# Fitting a minibinder to an RNA 2',3'-cyclic phosphodiesterase

The starting design is a 69-residue minibinder with three helices, set against an RNA 2',3'-cyclic phosphodiesterase from a Clostridiaceae bacterium.

Target sequence, possibly one domain of the protein: MRLFTAILFNDEVKDKLEKIKNTVRAYAIKGNFTLKNNLHLTLVFLGEVEQCDVDSIVKALDKVEYNKFDMTLNRLGKFSRRDGDILWLGMDKENSDLARLRKLVYRELGKLGFHQDKFTPHITLGRRVVLKEDLDSIQTNEISTRVDRISLMLSERVDNVLTYTEIYSKNLH

Starting binder: QEEEFTEEEEEEYDQLENFIDAWINGIPPEDLRNPALQPTPENLERIKRLARKFKDHFSEEDLRELRSL

The binder's first helix runs from target R81 and R82 to target F45. The following loop reaches target R2, F79 and R127, and the third helix offers acidic side chains to target R81 and K118. All structures and effects on binding here are computed, so treat them as plausible estimates rather than measurements.

Each trial edits the parent, meaning the best design so far, and is compared with it.

## The helices and the long loop

What does A22S/H57Y do to the starting design?

Prediction: It ranks better and becomes the parent. In helix 1, binder S22 rests against target F45, as alanine did. In helix 2, binder H57 only grazed target S80, whereas Y57 lies against target R82. An aromatic face suits arginine's flat, charged end, which may explain the gain, although neither edit is tested alone.

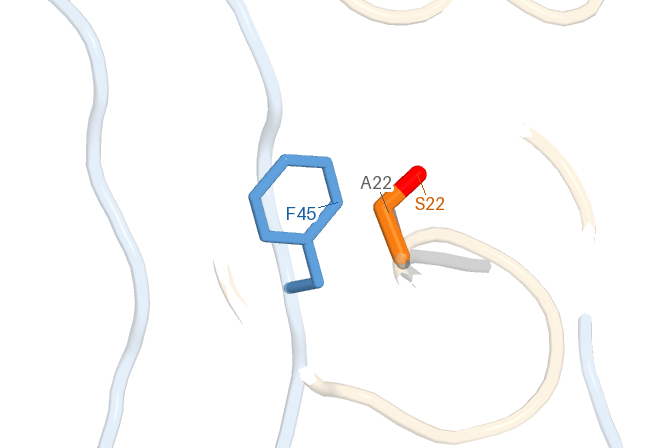
Binder edit A22S beside target F45, with the old side chain gray, the new one orange and target residues blue. Only one of the repeated predictions is pictured each time, with dashes for its possible hydrogen bonds; the text goes by what most predictions agree on, which may be fewer bonds.

How does S22A/L32P/Q38E/Y57D fare?

Prediction: The effect is negative, so the parent stays. Binder L32 touched target R2, E156 and R157, but proline keeps only R157. Binder D57 scarcely reaches target R82, despite their opposite charges. Binder positions 22 and 38 keep their contacts, so lost packing at 32 and 57 is the likelier cause.

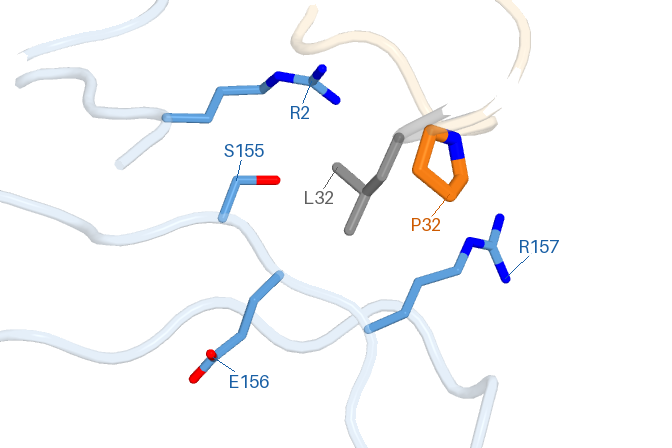
Binder edit L32P with target R2, S155, E156 and R157.

What follows from E17A/N25H, both in helix 1?

Prediction: The ranking is essentially unchanged, and neither edit is kept. Binder A17 gives up the contact glutamate made with target R81. Binder H25 still meets target F79 but lacks asparagine's backbone hydrogen bond to target H122. New backbone hydrogen bonds elsewhere, to target R82 and R2, may offset these losses.

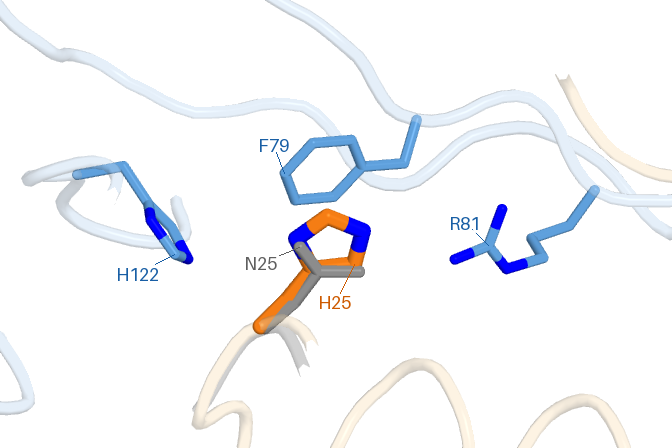
Binder edit N25H with target F79, R81 and H122.

What happens with the hydrophobic set P29F/E30I/Q38W/E65L?

Prediction: It ranks far worse and is dropped. In the parent, binder P29 sits against target R2 and F45, binder E30 hydrogen-bonds to target N32, and binder Q38 and E65 meet target E48 and K118, respectively. The variant cannot be placed reliably, so its contacts are unknown. Greasy side chains may suit these largely polar partners poorly, and losing proline may loosen the loop.

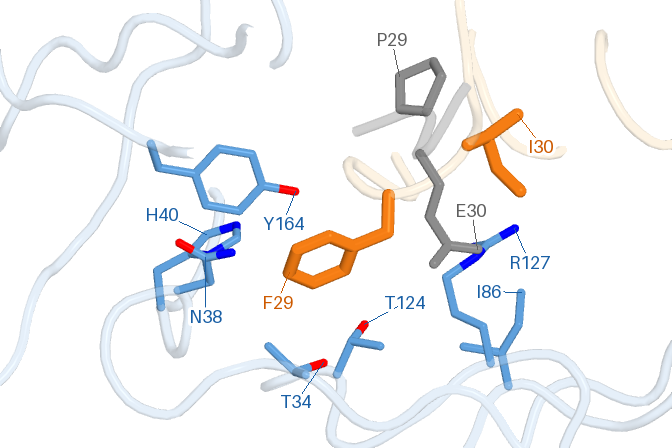
Binder edits P29F/E30I with target residues including H40, I86, R127 and Y164.

Where does S22K/E30Q rank?

Prediction: Far worse than the parent, which is retained. No dependable arrangement emerges, leaving only the old contacts as clues. Lysine may be too long for the place binder S22 occupies beside target F45. Glutamine preserves the shape of binder E30 but removes a negative charge next to target R127. Either edit could be responsible.

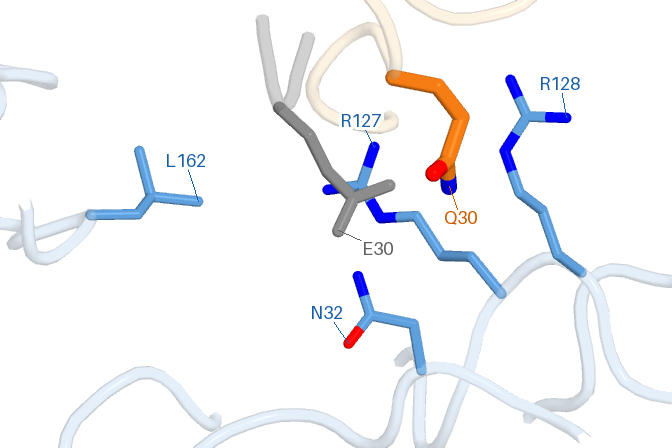
Binder edit E30Q, laid onto the parent's pose, with target N32, R127, R128 and L162.

What do the loop edits E4P/Q38E bring?

Prediction: The effect is neutral, and the parent stands. Binder position 4 has no lasting target contact with either residue. Binder Q38 donated a hydrogen bond to the backbone of target E48, while E38 only skims target G47 and E48. That bond seems dispensable, or is balanced by new loop contacts with target R2 and S155.

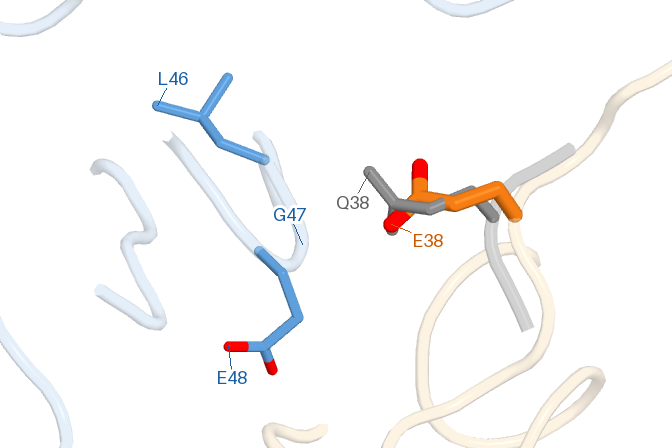
Binder edit Q38E with target L46, G47 and E48.

## Around target F79, R81 and R82

How does the design respond to Y13Q/P29E?

Prediction: The pair is expected to diminish binding sharply and is discarded. Binder Y13, in helix 1, lay along target R82 and hydrogen-bonded to its backbone, while binder P29 touched target R2 and F45. The variant's placement is too uncertain to read. Removing both rings plausibly costs packing surface and loop rigidity.

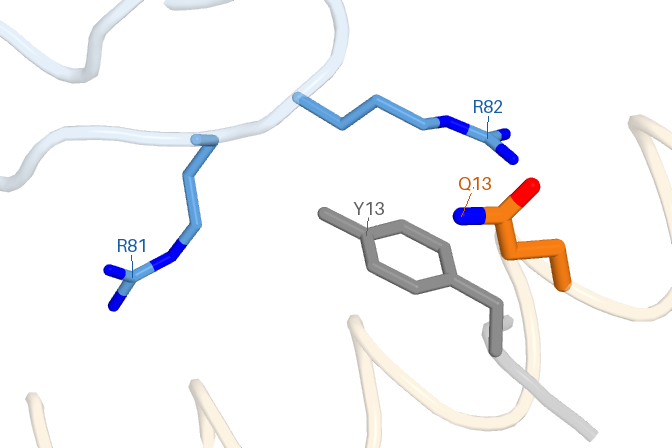
Binder edit Y13Q, laid onto the parent's pose, with target R81 and R82.

What is the effect of E10K/I24L/P29F/E61K?

Prediction: Strongly negative, so none is kept. The lysines remove the salt bridges from binder E10 to target R82 and from binder E61 to target K118, as expected when an acid facing a base turns positive. Binder L24 loses a backbone hydrogen bond to target Q116. Binder F29 leaves target F45, and neighbouring P28 loses its backbone hydrogen bond to target R127, suggesting a displaced loop. These losses cannot be weighed separately.

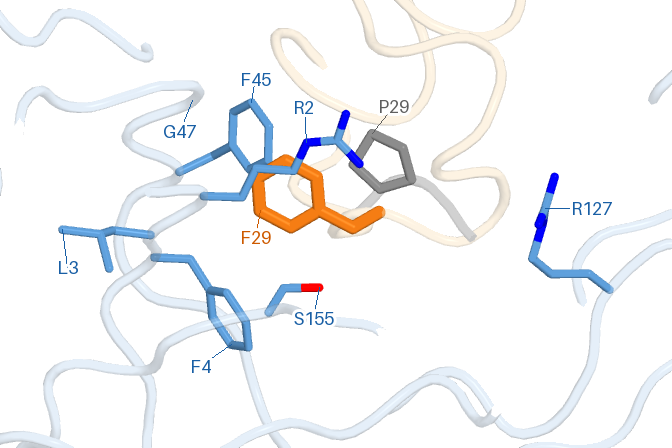
Binder edit P29F with target residues including R2, F45, R127 and S155.

What comes of N25H/D62E?

Prediction: This pair should boost binding, and it joins the parent. Binder H25 stays against target F79, and E62 in helix 3 keeps aspartate's salt bridge to target R81. Binder P29 and D31 gain backbone hydrogen bonds to target R2. Since N25H made no net difference alongside E17A, glutamate's longer reach may be what helps, or E17A may have masked a benefit from histidine.

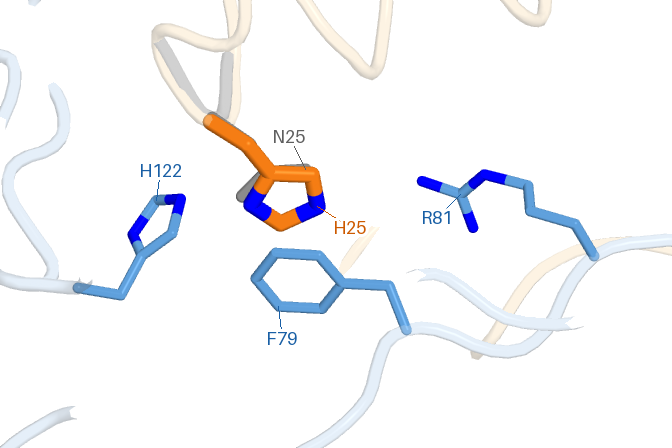
Binder edit N25H beside target F79, R81 and H122.

How does E17K/H25G compare?

Prediction: It ranks far worse, and the parent is unchanged. Binder E17 leaned on target R81 and binder H25 on target F79, but the variant has no trustworthy position on the target. Lysine may be repelled by the arginine, a penalty the earlier alanine would escape. Glycine removes the side chain that met F79 and may also weaken helix 1.

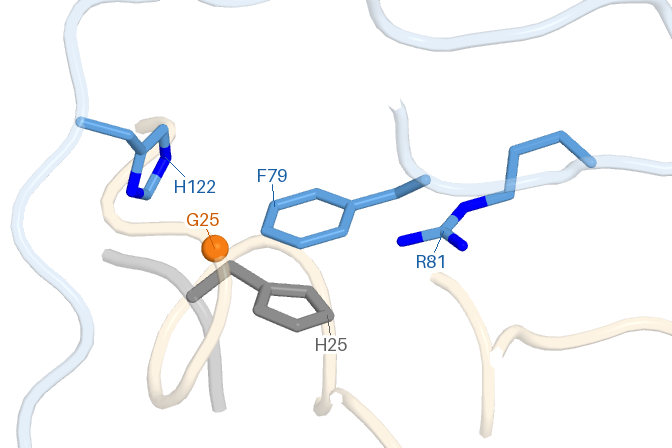
Binder edit H25G with target F79, R81 and H122.

## Around target R2, F45 and F114

What does E2N/F5L/N34V/A36I do in the loops?

Prediction: The effect is positive, and all four edits are carried forward. Binder I36 reaches target R2 and F45, where alanine had no stable contact. Binder V34 turns a glancing contact with target R2 into a backbone hydrogen bond. Binder position 2 remains uninvolved, and L5 touches target R82 less than phenylalanine did. The gain therefore probably comes from the branched residues at 34 and 36, which may settle the loop over arginine's stem and the aromatic ring, though neither is isolated.

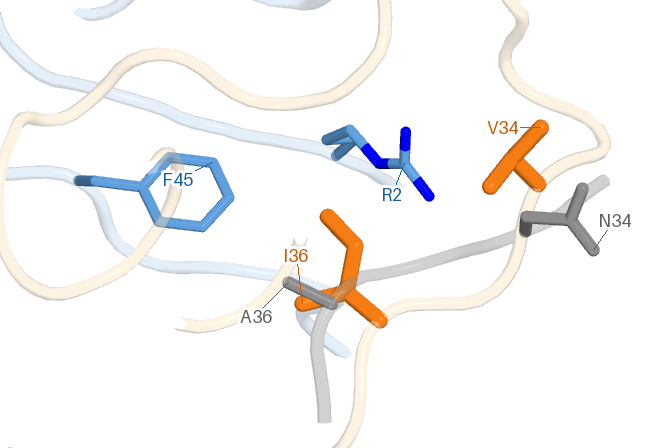
Binder edits N34V/A36I with target R2 and F45.

What about the neighbouring pair E30D/D31A?

Prediction: It ranks worse and is set aside. Binder D30 keeps the hydrogen bond to target N32 and gains a salt bridge with target R127, but loses glutamate's contact with target L162. Binder position 31 is marginal before and after. Elsewhere, binder W23 parts from target F114 and binder P28 from target F45, while other contacts form. Glutamate's length may matter, but this mixed picture gives no clear explanation.

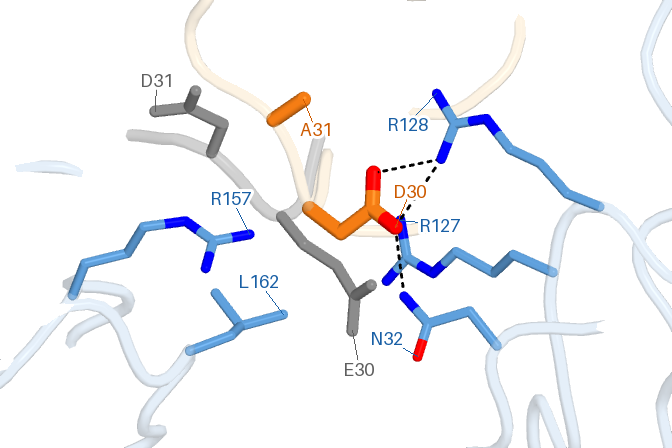
Binder edits E30D/D31A with target N32, R127, R128, R157 and L162.

How does helix 1 take Y13Q/W23R?

Prediction: Modelled binding is greatly diminished, so the parent remains. Binder W23 covered target F45, L46, G47 and F114, whereas arginine only brushes that area. Binder Q13 largely lets go of target R82, which also loses its salt bridge with binder E10. Broad aromatic rings seem to fit these sites better than flexible polar chains, though their shares are unknown.

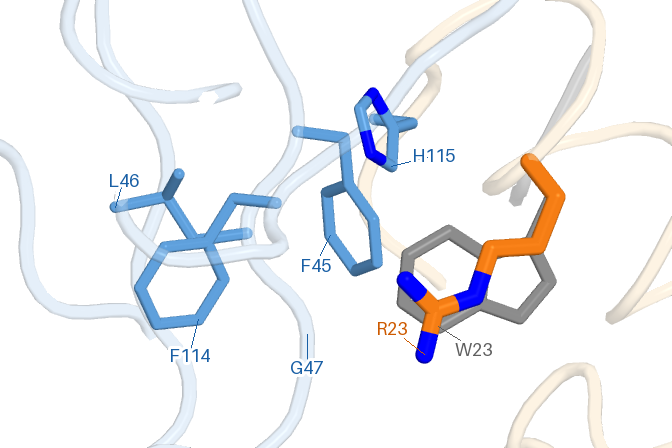
Binder edit W23R with target F45, L46, G47, F114 and H115.

Where does L5I/P39L leave the design?

Prediction: About level with the parent, so neither loop edit is adopted. Binder I5 grazes target R82 as leucine did, and binder L39 takes over proline's contact with target F114. Either nonpolar side chain appears adequate beside that ring.

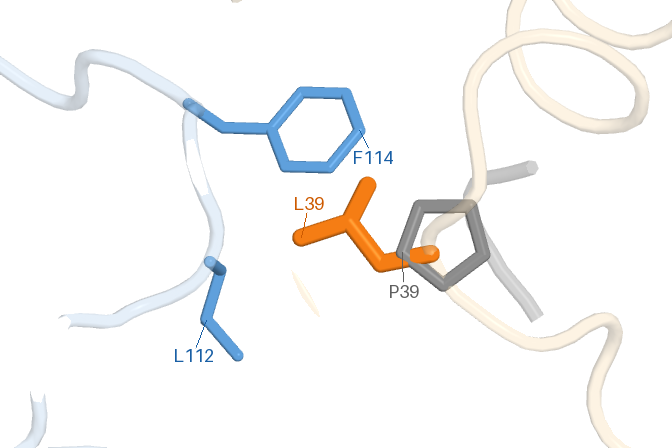
Binder edit P39L with target L112 and F114.

What results from I20V/P29G/P39E/F58E?

Prediction: The effect is strongly negative, and the edits are dropped. The glutamates give up the packing of binder P39 on target F114 and of binder F58 on target R81. Binder position 20 stays at the fringe of R81. Binder G29 makes a backbone hydrogen bond to target R2, which proline only lightly touched in this parent. Lost nonpolar surface and a floppier loop are both plausible causes.

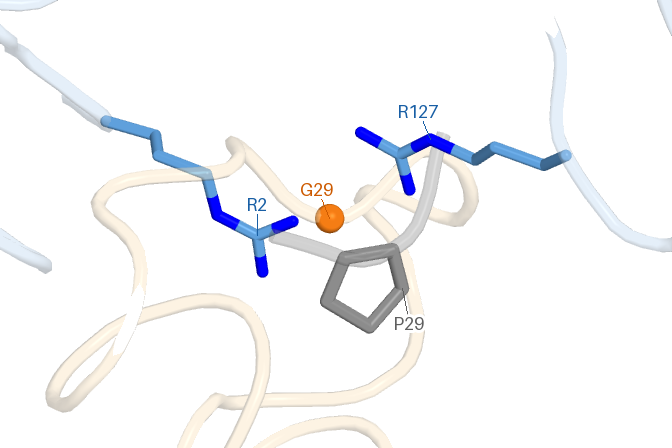
Binder edit P29G with target R2 and R127.

## The whole interface

The best design carries E2N/F5L/A22S/N25H/N34V/A36I/H57Y/D62E. It ranks far better than the start, and its interface is predicted with confidence.

Final binder: QNEELTEEEEEEYDQLENFIDSWIHGIPPEDLRVPILQPTPENLERIKRLARKFKDYFSEEELRELRSL

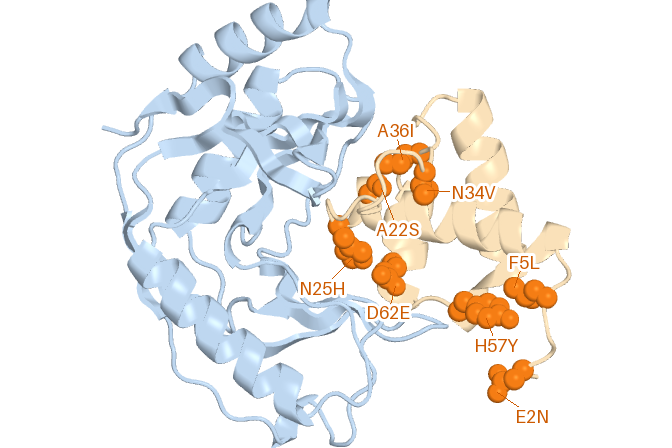
The final complex, with the target pale blue, the binder pale orange and side chains that differ from the start as orange spheres.

Against the target's basic residues, the predictions favor acids backed by aromatic rings. Binder E10, Y13 and Y57 surround target R82, while binder E17, D21, F58 and E62 engage target R81. Binder E61 and E65 meet target K118.

Against the target's phenylalanines, they favor mostly nonpolar cover. Target F45 takes binder W23, P28 and I36, with a small residue at 22. Target F79 takes binder H25 and I27, and target F114 accepts proline or leucine at binder position 39. In the long loop, the preferred design keeps binder P29, E30 beside target N32 and R127, and binder L32 and V34 along target R2.

Because every trial combines edits, the cautions are inferences. The predictions disfavor lysine in place of acids facing the target's bases, polar replacements for the binder's interface aromatics, replacing binder P29, and shortening or neutralizing binder E30.